# Reading a minibinder's interface with galactosyl transferase

A tryptophan on a helix of galactosyl transferase marks the site studied here, a largely hydrophobic surface that extends into nearby strands and loops. A 77-residue minibinder meets it with helices 1 and 4.

Target sequence: MTALTFVVPVRHPKNARDWPQLKANLAQTVKSISAQAHPDWRGLIVANTGSDLPPLPDRFGVEWVDFAPNVLHDQGRATKQDFLEAFRLDKGRRVLRGMLSARGSRFFMISDDDDFVSARLAGFAAERPQAHGWRIATGWVWGDGGSVVMRHDNFNRVCGTSLVVRADAYGLPERFEDASADYIKSMLGGHYRVPGFLADRGAPLEDLPFDGAVYRIGQAGSHSMTPGIFKKYIFNREALRDPAQVWSHLKALRPLTASMRREFFGER

Starting binder: MSELKAVMIEMLEDLADVTENPKNKQFVLNFLEFIKATPDEKSNLSRKMSAFLRIISPREGISPRLLNVFLKFFKEL

The two are predicted to dock like this:
Amino acid sequence: MTALTFVVPVRHPKNARDWPQLKANLAQTVKSISAQAHPDWRGLIVANTGSDLPPLPDRFGVEWVDFAPNVLHDQGRATKQDFLEAFRLDKGRRVLRGMLSARGSRFFMISDDDDFVSARLAGFAAERPQAHGWRIATGWVWGDGGSVVMRHDNFNRVCGTSLVVRADAYGLPERFEDASADYIKSMLGGHYRVPGFLADRGAPLEDLPFDGAVYRIGQAGSHSMTPGIFKKYIFNREALRDPAQVWSHLKALRPLTASMRREFFGER
Amino acid sequence: MSELKAVMIEMLEDLADVTENPKNKQFVLNFLEFIKATPDEKSNLSRKMSAFLRIISPREGISPRLLNVFLKFFKEL
């Protein structure tokens, strides 16, 4: 039994505006996951057959799928809610295929294909096999390519890479076909409400007692040198009306240290 | 590079990016290049950042209250 499996859903290639950038980001996420200090983990990429993936280390496998592209990912006419529903369904179906193929795992972590995780997660989970799992309450925001990070104390709301959950708490069906669309979207495609759903089922998550992940923002197309922390949290309409919130975000800024690069980016 | 200088550069890059007025955008870009070339000395950098913020804030409609938040932050950093 594997203590922790990181399930990494990857979108259909037709749903990526810049596949080379997605591939580069995924390689960095794979490097991050691979930096686990404890050996009892596996990575599982869930991708459409024929997707051009980066080289994967030995602990990574691939669950190949043949799902159609998400038709709403590029359509500007869809409501925000319709877009979110389609996104959650597409992501949740990929996650479900991954989890069903890895039933020998004690815990799962759904990890987005452009985020980073702490090297401490696998060891922490391996030592606590009786827990239902953990919510990452605090983590970091990093503007791609930047030298500054911002600590975020509502991390599970903003980042899908924020839950370590025991496999039996998910209530996985026996077969892929047995899952309702509502289950797939709410439990596997979304993240914010999952701790509440688990608590209602008698499987509450604990708060992770350390900063568990890094949320990458400001993804670079051809302009990778413009980090996005200040654009996202300081220079926007909501923040400009709330100086106290701006102060709170400014006070949360930290330099990206060598220690953080080792823990989250897998750097030496 | 010091934390102060790193934060200033990253903030100025984002500010230049979101500034739509061409004259103000160029002012931000010019200040960014000036800061990159300025020796990494805390009191001098803080003073220059404060002067910049007092000039750009009214031009870009940043409220006096928000300006004071920025000024306090860079003075204390």
């Amino acid at each position: 039994m594997t203590a922790l499996t990181f399930v990494v859903p990857v979108r259909h290639p037709k749903n990526a505006r810049d596949w080379p950038q997605l591939k580069a980001n995924l390689a960095q996420t794979v490097k991050s996951i691979s930096a686990q200090a404890h050996p009892d983990w596996r990575g599982l990429i869930v991708a459409n057959t024929g997707s051009d993936l980066p080289p994967l280390p030995d602990r990574f496998g691939v669950e190949w799928v043949d799902f159609a592209p998400n038709v709403l990912h590029d359509q500007g006419r869809a409501t925000k809610q319709d877009f979110l529903e389609a996104f959650r369904l597409d992501k949740g179906r990929r996650v479900l295929r991954g989890m069903l193929s890895a039933r020998g795992s004690r815990f799962f972590m759904i990890s987005d294909d452009d985020d980073f995780v702490s090297a401490r997660l696998a060891g922490f989970a391996a030592e606590r096999p009786q827990a239902h799992g953990w919510r990452i309450a605090t983590g970091w925001v990093w503007g791609d390519g930047g030298s500054v990070v911002m600590r975020h104390d509502n991390f599970n709301r903003v980042c899908g890479t924020s839950l370590v959950v025991r496999a039996d708490a998910y209530g996985l069906p026996e077969r892929f076909e047995d899952a309702s669309a509502d289950y797939i979207k709410s439990m596997l495609g979304g993240h914010y409400r999952v701790p509440g759903f688990l608590a209602d089922r008698g499987a509450p998550l604990e708060d992770l007692p350390f900063d568990g992940a890094v949320y990458r923002i400001g993804q670079a197309g051809s302009h990778s040198m413009t980090p996005g922390i200040f654009k996202k949290y300081i220079f926007n309409r909501e923040a400009l009306r709330d100086p106290a919130q701006v102060w709170s975000h400014l006070k949360a800024l930290r330099p990206l240290t060598a220690s953080m690069r080792r823990e989250f980016f897998g750097e030496r | 590079m010091s934390e102060l200088k790193a934060v200033m550069i990253e903030m100025l890059e984002d500010l230049a990016d979101v500034t739509e007025n061409p004259k103000n955008k160029q002012f931000v870009l010019n200040f960014l290049e000036f800061i990159k070339a300025t020796p990494d000395e805390k009191s001098n950098l803080s003073r220059k950042m404060s002067a910049f913020l007092r000039i750009i804030s009214p031009r870009e409609g940043i409220s006096p209250r928000l300006l004071n938040v920025f000024l306090k932050f860079f003075k204390e950093l």

All structures and binding outcomes here come from a predictive model, and none has been measured experimentally. Each round makes one mutation in the incumbent, the best design so far.

## Round 1: F73L

The binder's F73, on helix 4, rests against the target's W247 and L250. Can leucine take its place?

The variant comes out far behind in the prediction. The model cannot place it reliably, which suggests that the aromatic ring supplies packing that the smaller leucine cannot.

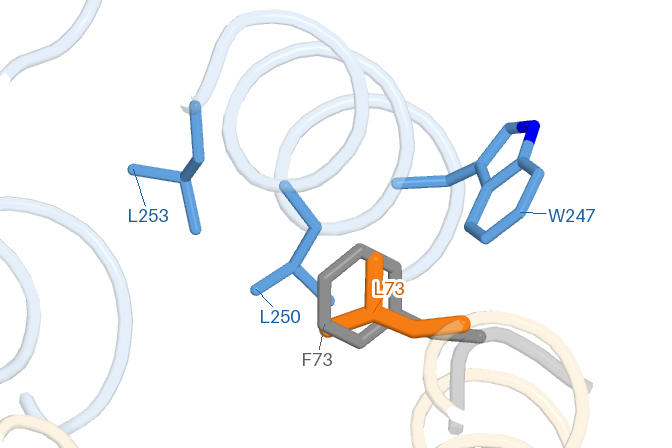
F73L is shown with the old side chain gray, the new one orange, and target residues W247, L250 and L253 blue. Here and below, any dashes link polar atoms that lie close in one sampled model; the description keeps to bonds found in a majority of the models.

## Round 2: D14L

On binder helix 1, D14 touches the target's G228, F230, K231 and F235 and hydrogen-bonds to the backbone of F230 and K231. What happens with leucine?

Binding becomes far less likely, by the model, and no dependable pose emerges. Leucine is similar in size but cannot accept those hydrogen bonds, which probably anchor the helix.

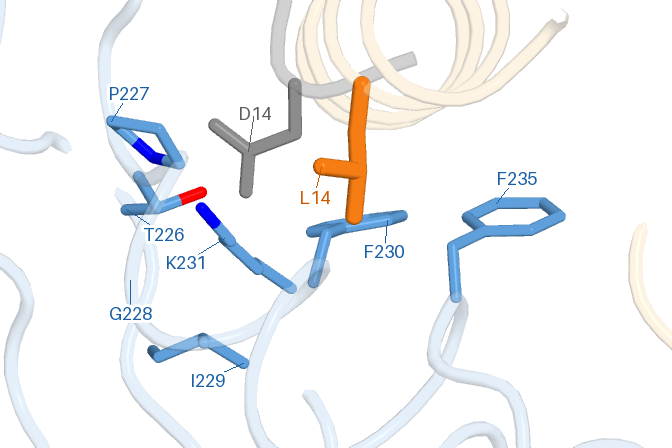
D14L is shown near target residues G228, F230, K231 and F235.

## Round 3: F70V

F70, on binder helix 4, sits against the target's I234, V246 and L250. How does valine fare?

It underperforms badly in silico, leaving the binder's position uncertain. Although hydrophobic, valine is probably too short to fill the space among these residues.

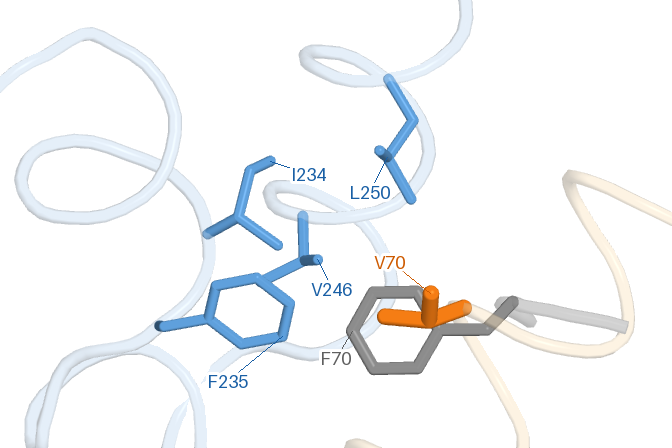
F70V appears with target residues I234, F235, V246 and L250.

## Round 4: E10S

E10, on binder helix 1, hydrogen-bonds to the backbone of the target's S147 and touches V148, P227 and F230. What does serine do here?

The modelled interaction gets weaker. Serine still meets V148 and F230 but loses P227 and the hydrogen bond, presumably for lack of reach.

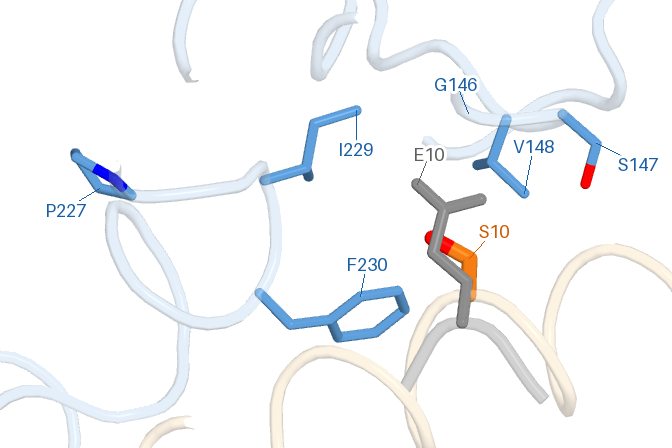
E10S is drawn beside target residues S147, V148, P227 and F230.

## Round 5: L66W

The binder's L66, on helix 4, contacts the target's L240, P243 and V246. How does tryptophan compare?

It comes out far behind in the prediction. W66 keeps those partners and adds a hydrogen bond to the L240 backbone, but the binder's F70 loses contact with V246. The bulky ring may disturb neighboring packing.

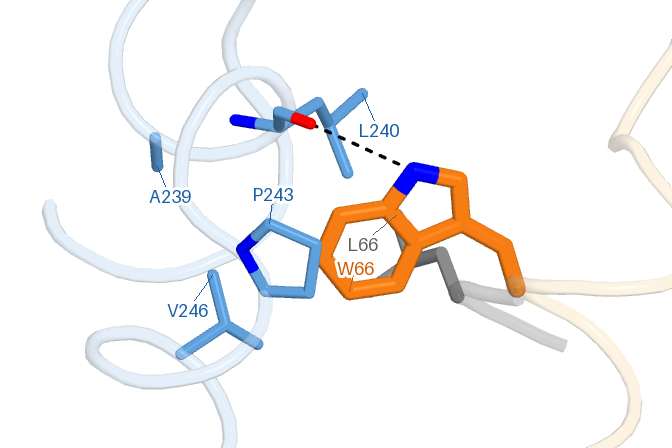
L66W is shown with target residues L240, P243 and V246.

## Round 6: R65K

R65, on binder helix 4, touches the target's P243. Does a switch to lysine matter?

The variant outperforms the starting design in silico and becomes the incumbent. Lysine keeps both the positive charge and the P243 contact, so the contacts do not explain the gain.

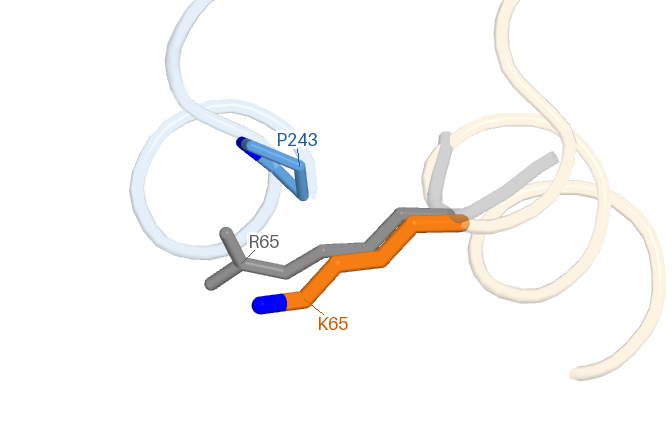
R65K appears beside the target's P243.

## Round 7: D14F

The binder's D14 bonds to the target backbone at F230 and K231 while touching G228 and F235. With aromatic neighbors nearby, how does phenylalanine fare?

The modelled interaction gets much weaker. F14 touches F230, K231 and F235, but the hydrogen bonds vanish, as does the salt bridge from binder D17 to K231. New contacts elsewhere, including a salt bridge from binder E3 to target R254, do not compensate. As with leucine, losing the backbone bonds is the likely cause.

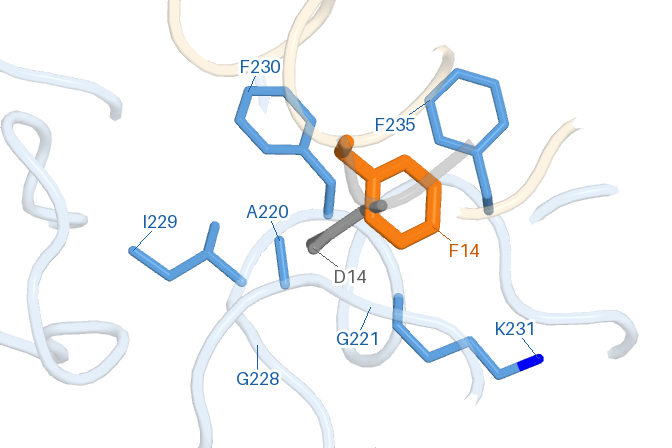
D14F is drawn among target residues G228, F230, K231 and F235.

## Round 8: E10F

In the incumbent, E10 lies against the target's V148 and F230. What follows if it becomes phenylalanine?

By the model, this variant is far less likely to bind, and it has no trustworthy pose. Together with the serine result, this suggests that the position suits a long, flexible side chain with a polar tip.

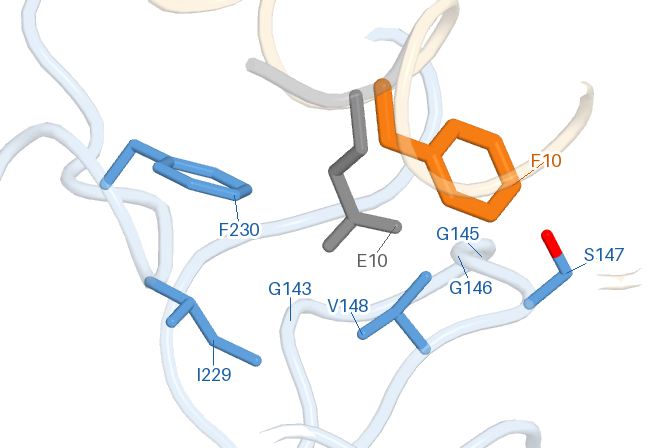
E10F is overlaid on the earlier design's pose, near target residues S147, V148 and F230.

## Round 9: L66I

The binder's L66 still meets the target's L240, P243 and V246. What does its isomer, isoleucine, do?

It comes out ahead in the prediction and joins R65K in the incumbent. I66 keeps the same partners, while binder V69 gains target V246, binder F70 gains target F235, and binder D14 bonds to the backbone of target I229. Different branching, without tryptophan's bulk, may let the helices settle more snugly.

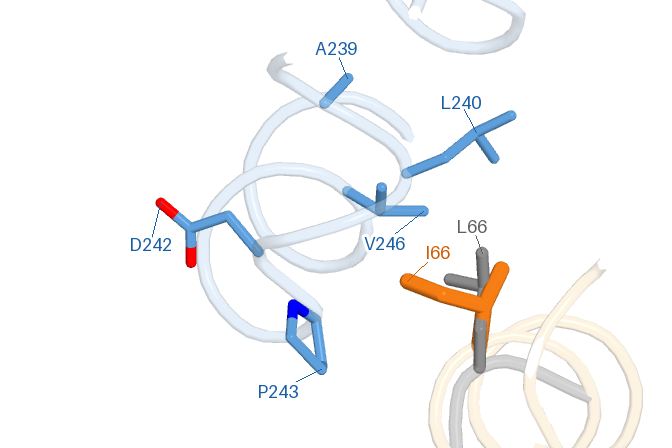
L66I appears with target residues L240, P243 and V246.

## Round 10: K65I

The binder's K65 leans on the target's P243. How does nonpolar isoleucine compare?

It underperforms in silico, so lysine stays. I65 also touches P243, and the contacts again leave the difference unexplained.

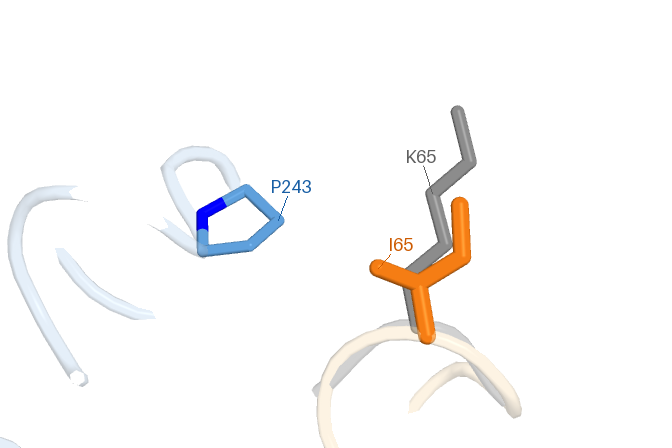
K65I is shown next to the target's P243.

## Round 11: E3F

Near the start of binder helix 1, E3 touches the target's P255. What does phenylalanine change?

The modelled interaction gets stronger, and the mutation is carried forward. F3 spans the target's V148, L253, R254 and P255, while binder V7 gains target F230 and binder F73 gains L253. The ring probably covers this largely nonpolar strand surface better than glutamate can.

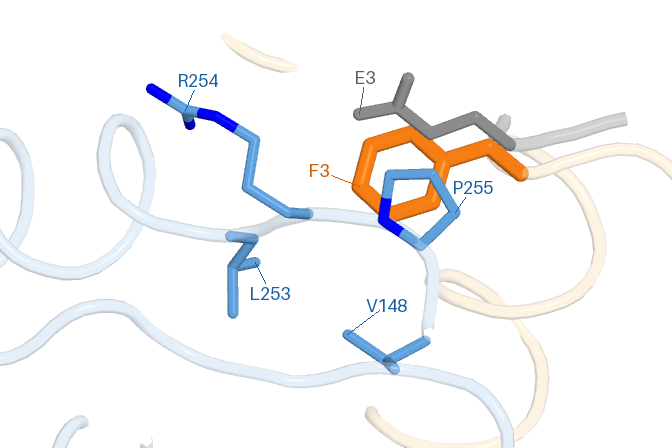
E3F is drawn with target residues V148, L253, R254 and P255.

## Round 12: M11F

M11, on binder helix 1, nestles against the target's F230 and F235. What happens when it too becomes phenylalanine?

The prediction comes out about level, and the incumbent stays. F11 meets the same rings, suggesting that methionine already provides adequate hydrophobic contact.

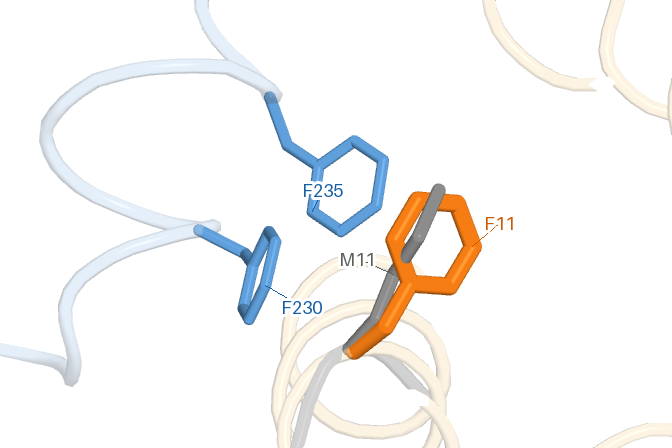
M11F appears beside target residues F230 and F235.

## Round 13: V69F

V69, on binder helix 4, touches the target's P243, V246 and W247. How does the larger phenylalanine fare?

The variant is about as likely to bind, by the model, and is not kept. F69 retains P243 and W247, but both it and binder F70 lose V246, and binder D14 loses target F235. The larger ring may offset these losses.

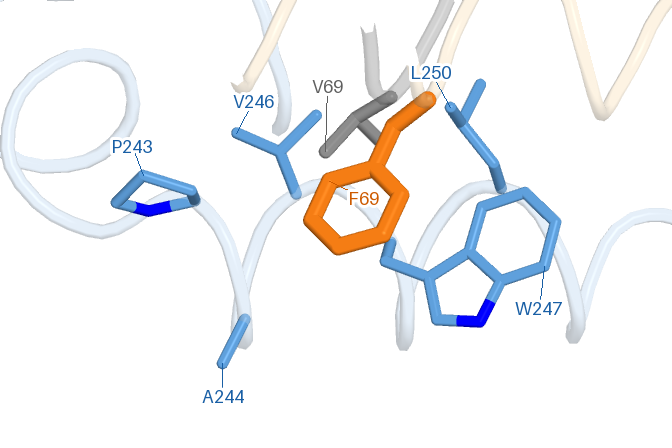
V69F is shown with target residues P243, V246 and W247.

## Round 14: A6H

A6, on binder helix 1, only grazes the target's S147 and V148. Does histidine make a difference?

The two perform about equally in silico, so alanine remains. H6 rests against S147, while binder F73 loses target W247, changes that may cancel out.

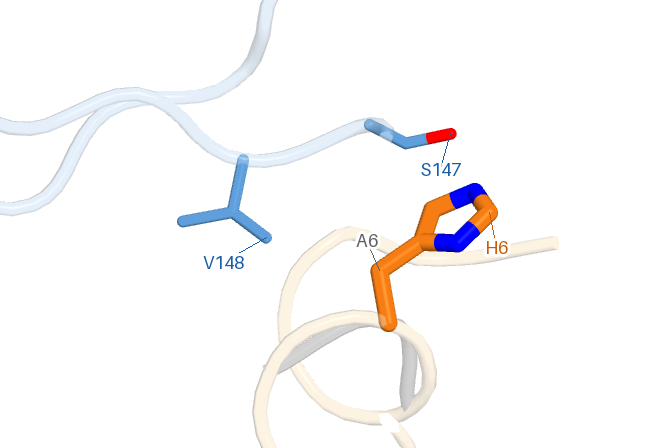
A6H is drawn near target residues S147 and V148.

## What this target wants from a binder

The best design carries E3F, R65K and L66I and comes out far ahead of the start in the prediction, with a confidently modelled interface.

Its sequence: MSFLKAVMIEMLEDLADVTENPKNKQFVLNFLEFIKATPDEKSNLSRKMSAFLRIISPREGISPKILNVFLKFFKEL

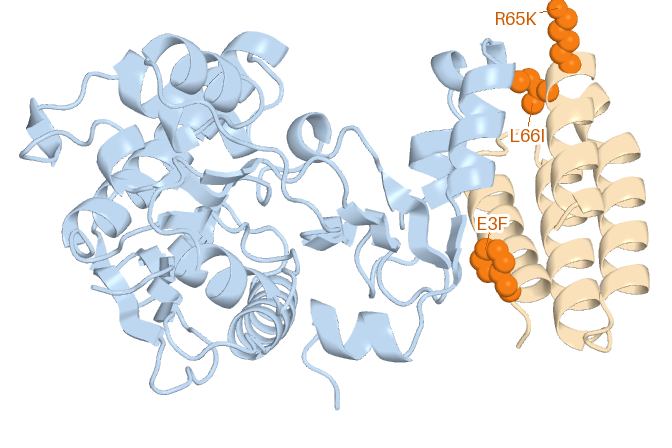
The whole final complex shows the target in pale blue, the binder in pale orange, and side chains that differ from the start as orange spheres.

On binder helix 1, the predictions favor phenylalanine at position 3 over the target's strands, glutamate at 10 reaching the backbone of S147 and V148, and aspartate at 14 bonding to the backbone of F230 and K231. On helix 4, they favor lysine at 65, isoleucine at 66, and phenylalanines at 70 and 73 against the hydrophobic patch around the target's V246, W247 and L250.

Binder positions 6, 11 and 69 tolerate the larger residues tried, without predicted benefit. The predictions argue against shrinking F70 or F73, putting tryptophan at 66 or isoleucine at 65, shortening E10, or trading E10 or D14 for a hydrophobic residue, even though both have hydrophobic neighbors.